Substitutions in an antibody Fv against an MD-2-related lipid-recognition protein

The starting design is an antibody Fv whose loops sit against a largely hydrophobic patch of strands and loops on its target, an MD-2-related lipid-recognition domain-containing protein from Myida. All structures and binding outcomes here are computer predictions, not measurements.

Target sequence: MYKNCGPDSIKYISMDPCEIEPCVFTKGENVSVTIDFTTNSTVTDVQAKVYGEVAGVFVPFALPNPDGCQGCDLTCPLGAGEQSYTNTFPVLAIYPEIKVVVKWELLDQDSNTLVCFEFPMQITESAGNIY

Starting design: VH: DVQLQESGPSLVKPSQTLSLTCSVTGDSISSGFWSWIRKFPGNRLEYMGFVSSDENIYYNPSLKSRISITRDTSKNQYYLDLNSVTTEDTATYYCANLNSFYWGQGTLVTVSA VL: DIVLTQSPATLSVTPGNSVSLSCRASQSINYILHWYQQKSHESPRLLIKYADELESGIPSRFSGSGSGTDFTLSINSVETEDFGMYFCQQLVFFVATFGGGTKLEIK

Predicted starting complex, target first:
Amino acid sequence: MYKNCGPDSIKYISMDPCEIEPCVFTKGENVSVTIDFTTNSTVTDVQAKVYGEVAGVFVPFALPNPDGCQGCDLTCPLGAGEQSYTNTFPVLAIYPEIKVVVKWELLDQDSNTLVCFEFPMQITESAGNIY
Amino acid sequence: DVQLQESGPSLVKPSQTLSLTCSVTGDSISSGFWSWIRKFPGNRLEYMGFVSSDENIYYNPSLKSRISITRDTSKNQYYLDLNSVTTEDTATYYCANLNSFYWGQGTLVTVSA
Amino acid sequence: DIVLTQSPATLSVTPGNSVSLSCRASQSINYILHWYQQKSHESPRLLIKYADELESGIPSRFSGSGSGTDFTLSINSVETEDFGMYFCQQLVFFVATFGGGTKLEIK
Repeated sequence: MYKNCGPDSIKYISMDPCEIEPCVFTKGENVSVTIDFTTNSTVTDVQAKVYGEVAGVFVPFALPNPDGCQGCDLTCPLGAGEQSYTNTFPVLAIYPEIKVVVKWELLDQDSNTLVCFEFPMQITESAGNIY
Repeated sequence: DVQLQESGPSLVKPSQTLSLTCSVTGDSISSGFWSWIRKFPGNRLEYMGFVSSDENIYYNPSLKSRISITRDTSKNQYYLDLNSVTTEDTATYYCANLNSFYWGQGTLVTVSA
Repeated sequence: DIVLTQSPATLSVTPGNSVSLSCRASQSINYILHWYQQKSHESPRLLIKYADELESGIPSRFSGSGSGTDFTLSINSVETEDFGMYFCQQLVFFVATFGGGTKLEIK
């Protein structure tokens, strides 16, 4: 489940691991986000900007790979049509164990919004840290 | 026009609890994140944790067993309690809103027998 | 975890000369890096936010650059009021990490 904050371009979103909201991500594991969306024109650049929102405040998240044209299953330039974006990133130990709403944007070369969505998630401690 | 001001004792004995207050004016602590940071002798800065209005709390793992950060929205204040202090807790303590780049002036707390 | 390494630890300069201070992150933090100045007995003063945005009221002789892991604070024509400590700071997902600082002093 997600909330659209941009154009009506999203066909499907999946997050792994996340079958049930709120998504629970464990420190030390990787998270994959896949976004199936449509474009209406030629797109030469895709940049991801991700934010966490808690208590009414958005804080930028340093996504390790913000370049959607490199290693995210897109072939840039994109023509008009159906596109599928995938990004994988680690859940770092420094992240607080909090409940947060994530906002994920994909922007084109002119900083126009291609995709914007929000979803709730929670970060938890690694189960393997207890010995 | 946002101002943060630390207050509390400047001297605390080992094994006691260090308790500080941050008074906030010009903004409401009913939203956002409100942090404590300390600077040790030798200029090393350590992020201690935050409290927010939606029950999110973060404590630095190195302090987790000893630290408590709480708030009182009716007074527009938030608090630091650090239990079982030692001389290694001697530092200048700051309250801050790091998302908006506001810092208090800092208060030196010395832990000494 | 994210470690910020500042170099050099101490930088001696004659007023009027220009300097550059380095901050390296142990992993990419994109542009989410801030620079502060701190003089003795004062709170940190924000100079540069988000790698290259000069804070209002800060002299234009200060500038920031870099992205990813390598960041630079530049001071053109250092003035006597510029001597003091300089810290870089990142804020990843509501938790801050600070560099060890660079002391700027008169040569």

Residues are numbered sequentially along each chain, not by an antibody scheme. In CDR-L3, light-chain F94 lies against target G52, V54, V59, I98 and V100, and light-chain F93 meets target F61, Y95 and I123. Light-chain I32 covers target P60, F61 and A62. Heavy-chain G32 and D54 hydrogen-bond to the backbone of target A55, and heavy-chain N56 to that of target K99. Each step is compared with the baseline, the best design so far.

1. What does light-chain V95L do in CDR-L3? It is predicted to be deleterious, so valine stays. Valine rests on target loop residues I94 and P96, whereas the leucine variant cannot be placed reliably on the target. Both side chains are hydrophobic, and without a dependable structure the cause remains unclear.

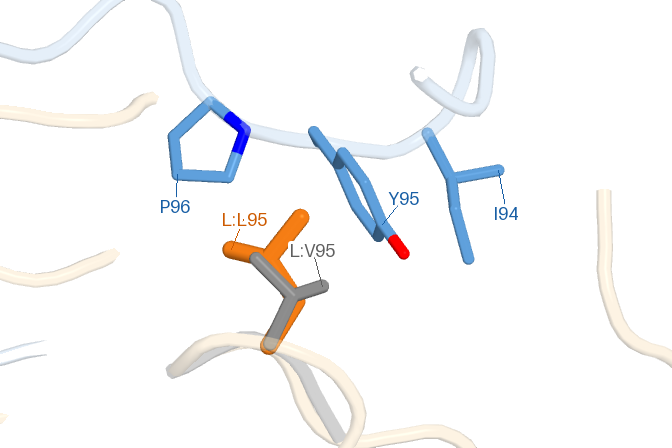
Light-chain V95L beside target I94, Y95 and P96, with the old side chain in gray, the new one in orange and target residues in blue. These views use one predicted model apiece and draw its polar contacts as dashes; the text counts only contacts that most of the models share.

2. How does heavy-chain D54M fare in CDR-H2? The calculation disfavors it, and it is dropped. Aspartate touches target A55 and hydrogen-bonds to its backbone, while methionine makes no lasting contact. The bond from heavy-chain G32 to target A55 also disappears. New packing of heavy-chain S31 on target A55 and heavy-chain F50 on target I98 apparently cannot make up for the lost bonds.

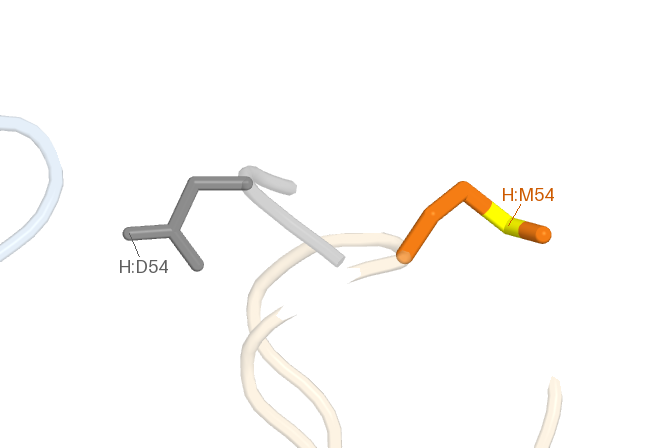
Heavy-chain D54M, with the old binder laid onto the new pose and no target residue near enough to draw.

3. What follows from heavy-chain F33I in CDR-H1? The prediction is neutral, and the baseline keeps phenylalanine. Isoleucine meets the same target strand residues, V54 and V57, and light-chain F94 gains contact with target E53. This suggests that hydrophobic character matters more here than an aromatic ring.

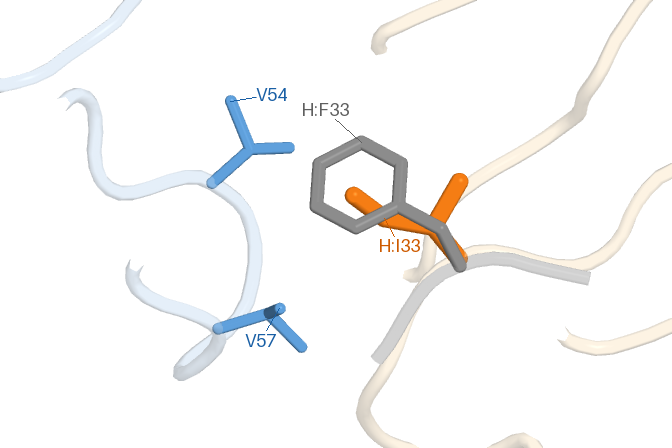
Heavy-chain F33I with target V54 and V57.

4. What is the effect of heavy-chain S53N in CDR-H2? It is disfavored by the calculation, so serine remains. Both serine and asparagine only graze target A55, and the contacts do not explain the difference.

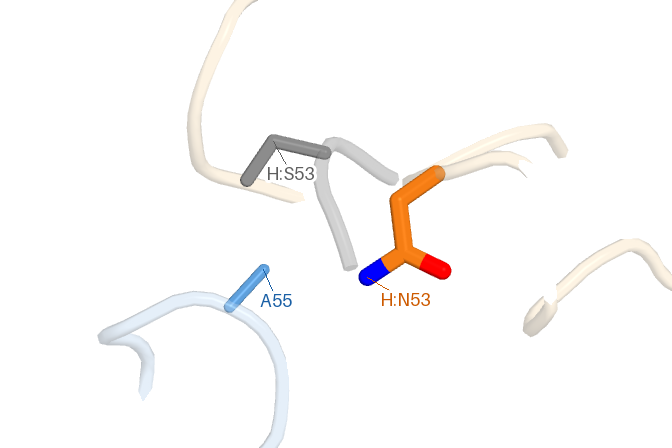
Heavy-chain S53N next to target A55.

5. How does the design respond to light-chain V92I in CDR-L3? The substitution is predicted to be strongly deleterious and is not kept. Valine just brushes target Y95, and with isoleucine no reliable binding arrangement emerges. The added carbon may crowd the loop that presents light-chain F93 and F94.

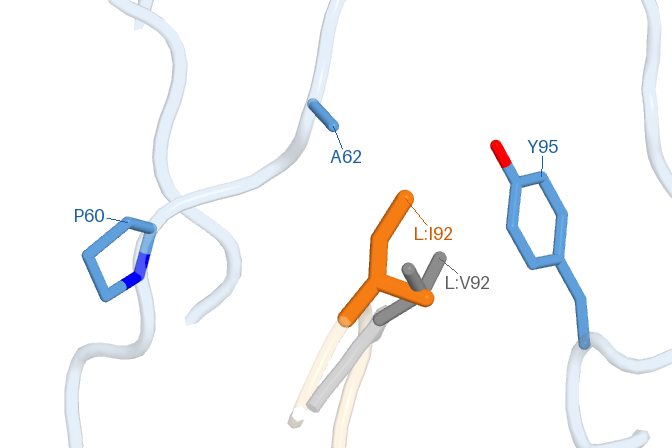
Light-chain V92I with target P60, A62 and Y95.

6. What happens with heavy-chain D54Y? The calculation strongly disfavors it, leaving aspartate in place. The tyrosine variant has no trustworthy modelled position on the target. As with methionine, a larger, uncharged side chain probably cannot reproduce the short hydrogen bond from aspartate to the backbone of target A55.

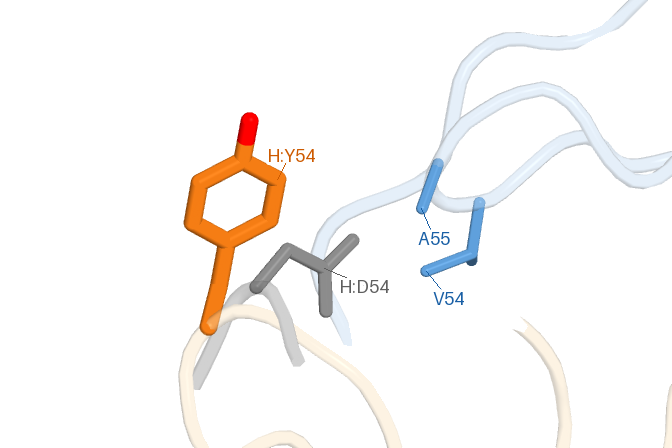
Heavy-chain D54Y beside target V54 and A55.

7. How does heavy-chain Y58R fare in CDR-H2? It is predicted to be strongly deleterious, and tyrosine stays. Tyrosine lies against target P96, while the arginine variant yields no dependable complex. Aromatic rings pack well against proline, and a flexible, charged side chain is plausibly a poor replacement.

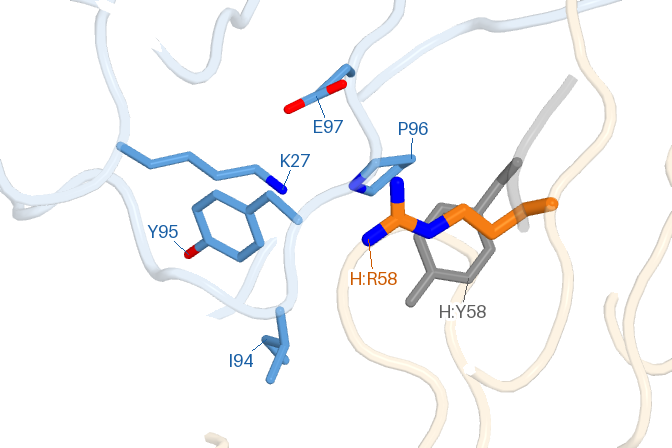
Heavy-chain Y58R with target K27, I94, Y95, P96 and E97.

8. What does heavy-chain S30N do in CDR-H1? It is predicted to be beneficial and enters the baseline. Neither serine nor asparagine holds a steady contact with the target, though light-chain F94 gains one with target E53. That contact also appears in the neutral step 3, so it is unlikely to explain the gain alone. An indirect effect on loop shape is possible.

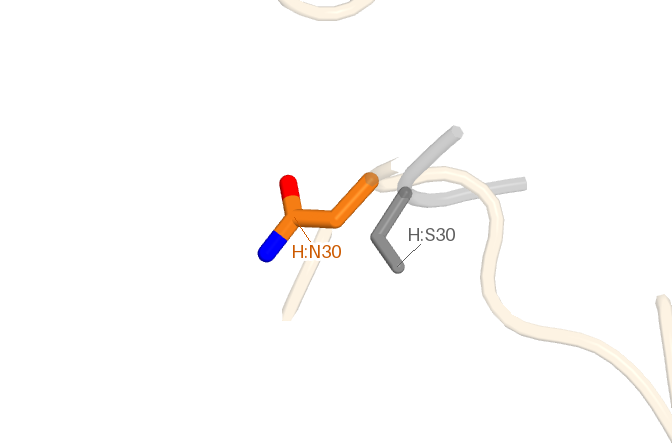
Heavy-chain S30N, with no target residue near enough to draw.

9. What follows from heavy-chain N99L in CDR-H3? The calculation disfavors it, and it is set aside. Leucine contacts target V57 and V59 just as asparagine does, but light-chain F93 loses the contact with target P96 that it has in the baseline. Although leucine suits valines chemically, its nonpolar bulk may shift how the Fv sits.

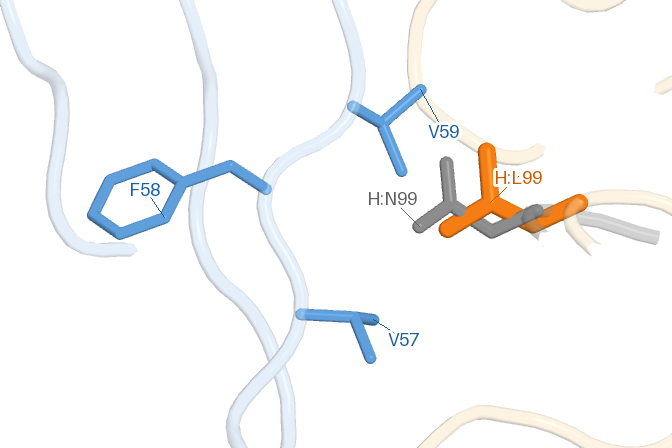
Heavy-chain N99L with target V57, F58 and V59.

10. What is the effect of heavy-chain G32I in CDR-H1? It is strongly disfavored by the calculation, so glycine remains. The backbone hydrogen bond to target A55 is lost, and isoleucine finds no stable contact. Heavy-chain F33 also loses target V59 and light-chain F94 loses target G52 and E53, although light-chain V92 gains target Y95. Glycine probably permits a close approach that a branched side chain blocks.

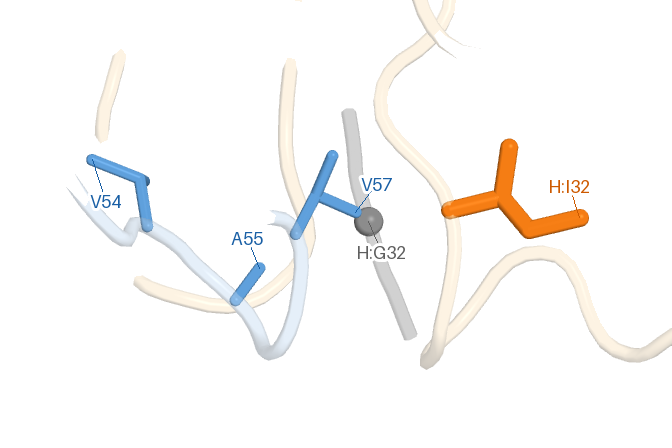
Heavy-chain G32I with target V54, A55 and V57.

11. How does the design respond to light-chain V92T? The substitution is predicted to be neutral, and valine is retained. In this baseline valine rests against target A62, which threonine touches only lightly. Threonine is close to valine in size and shape, so comparison with step 5 suggests that size matters more here than polarity.

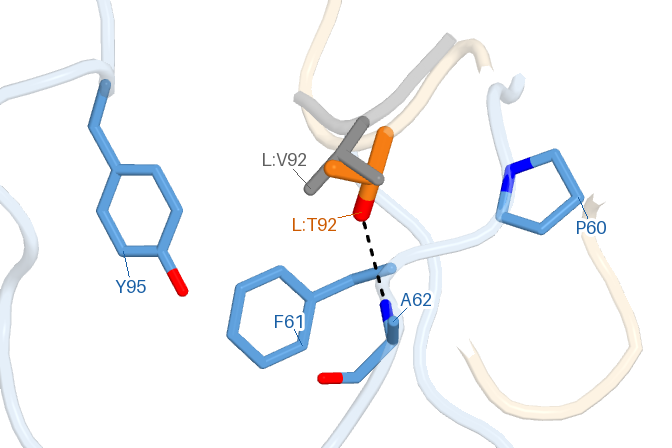
Light-chain V92T with target P60, F61, A62 and Y95.

12. What happens with light-chain V95Y? The calculation is indifferent to it, and the baseline stands. Valine here contacts target P96, while tyrosine reaches both I94 and P96. Meanwhile light-chain F93 trades target P96 for V100. Since a large ring is tolerated, bulk alone cannot account for the leucine result in step 1.

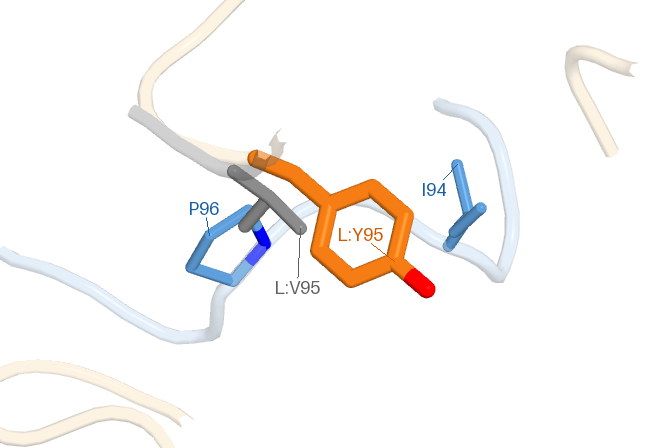
Light-chain V95Y beside target I94 and P96.

13. How does light-chain S28D fare in CDR-L1? It is predicted to be strongly deleterious and is dropped. Serine skims target A62, and aspartate instead skims P64. Nearby, light-chain N30 loses its hydrogen bond to the backbone of target L63. The new charge may unsettle the loop and cost that bond, despite how little the position itself touches.

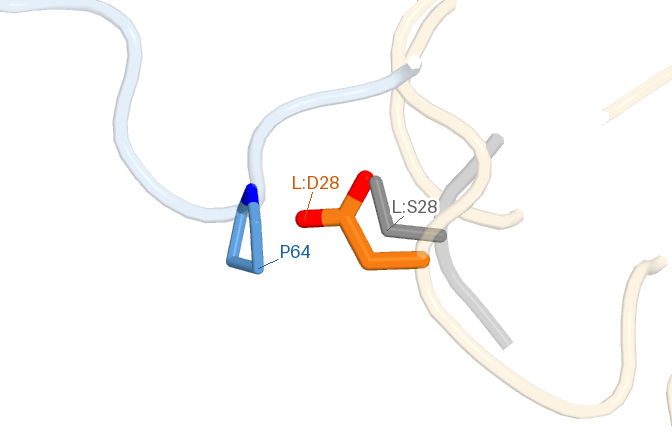
Light-chain S28D next to target P64.

14. What does heavy-chain Y58R do on a baseline carrying heavy-chain S30N? The calculation again strongly disfavors it, and tyrosine stays. Tyrosine still rests on target P96, and the arginine variant still cannot be placed with confidence. The same result in both backgrounds supports a role for ring packing against this proline.

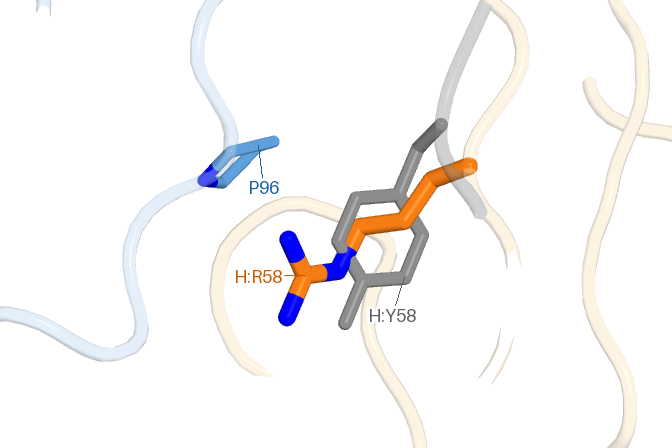
Heavy-chain Y58R beside target P96.

15. What follows from light-chain F94H in CDR-L3? It is predicted to be strongly deleterious, so phenylalanine remains. Phenylalanine nestles among target G52, E53, V54, V59, I98 and V100, whereas histidine leaves the modelled complex uncertain. A smaller, polar ring is probably ill suited to a surface made mostly of aliphatic side chains.

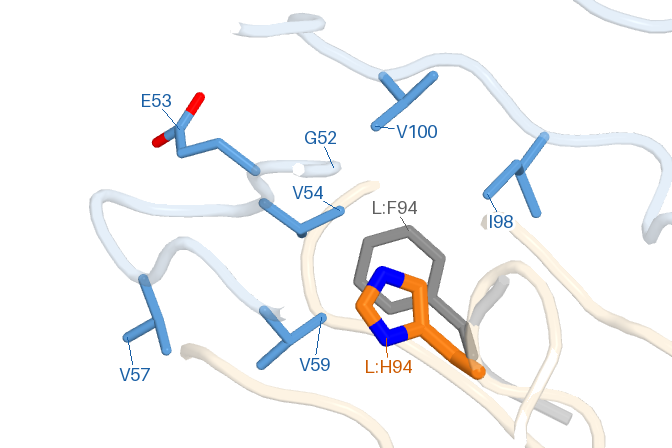
Light-chain F94H with target G52, E53, V54, V57, V59, I98 and V100.

16. What is the effect of heavy-chain N99S? It is favored by the calculation and joins heavy-chain S30N in the baseline. Asparagine presses against target V57 and V59, which serine only brushes, and light-chain F93 gains contact with target V100. Taken with step 9, this suggests that a small side chain here lets CDR-L3 settle more fully.

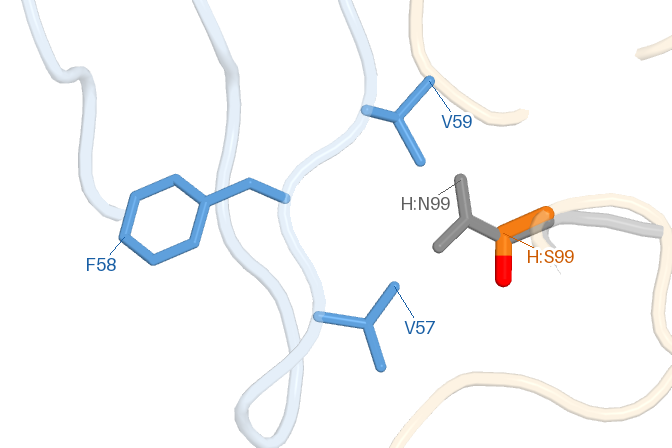
Heavy-chain N99S with target V57, F58 and V59.

17. How does the design respond to heavy-chain F33R? The substitution is predicted to be strongly deleterious and is not kept. Phenylalanine now lies against target V59, and no reliable complex is found with arginine. Given that isoleucine is tolerated in step 3, the likely problem is a long, charged side chain among the target's valines.

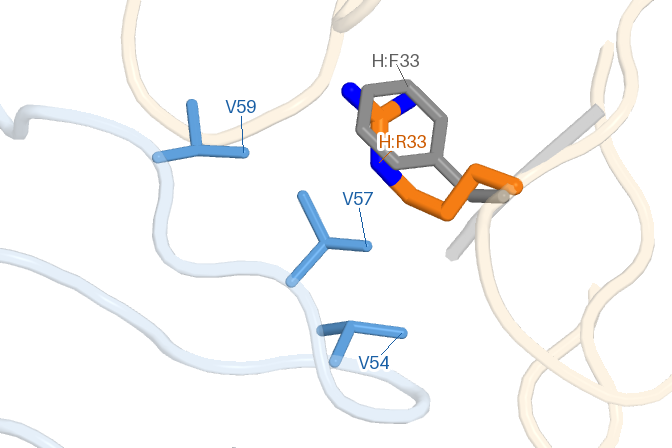
Heavy-chain F33R with target V54, V57 and V59.

The best design overall carries heavy-chain S30N + N99S. The calculation strongly favors it over the starting design, and its interface is predicted with moderate confidence.

Final design: VH: DVQLQESGPSLVKPSQTLSLTCSVTGDSINSGFWSWIRKFPGNRLEYMGFVSSDENIYYNPSLKSRISITRDTSKNQYYLDLNSVTTEDTATYYCANLSSFYWGQGTLVTVSA VL: DIVLTQSPATLSVTPGNSVSLSCRASQSINYILHWYQQKSHESPRLLIKYADELESGIPSRFSGSGSGTDFTLSINSVETEDFGMYFCQQLVFFVATFGGGTKLEIK

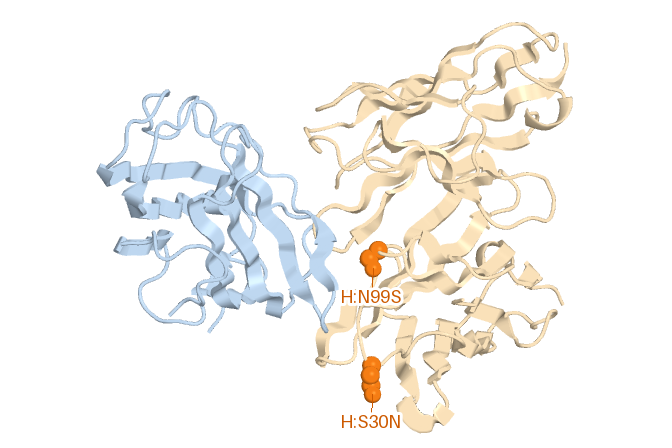
The whole final complex, with the target in pale blue, the binder in pale orange and the side chains that differ from the start as orange spheres.

Against this target, the predictions favor hydrophobic packing supported by hydrogen bonds to the target's backbone. Light-chain F93 and F94 make the broadest contacts, with the nonpolar ring at 94 much preferred to histidine. Heavy-chain position 33 suits a hydrophobic side chain, and heavy-chain 58 suits tyrosine against target P96. Heavy-chain G32 and D54 are best kept for their bonds to target A55. Heavy-chain N56 and light-chain N30 bond to target K99 and L63 respectively, though they, like light-chain I32 and F93, are untested by substitution.

Around that core, the predictions favor asparagine at heavy-chain 30, a small serine at heavy-chain 99 and a valine-sized residue at light-chain 92. They disfavor arginine at heavy-chain 33 or 58, aspartate at light-chain 28, leucine at light-chain 95, and the larger side chains tried at heavy-chain 32, 53, 54 and 99.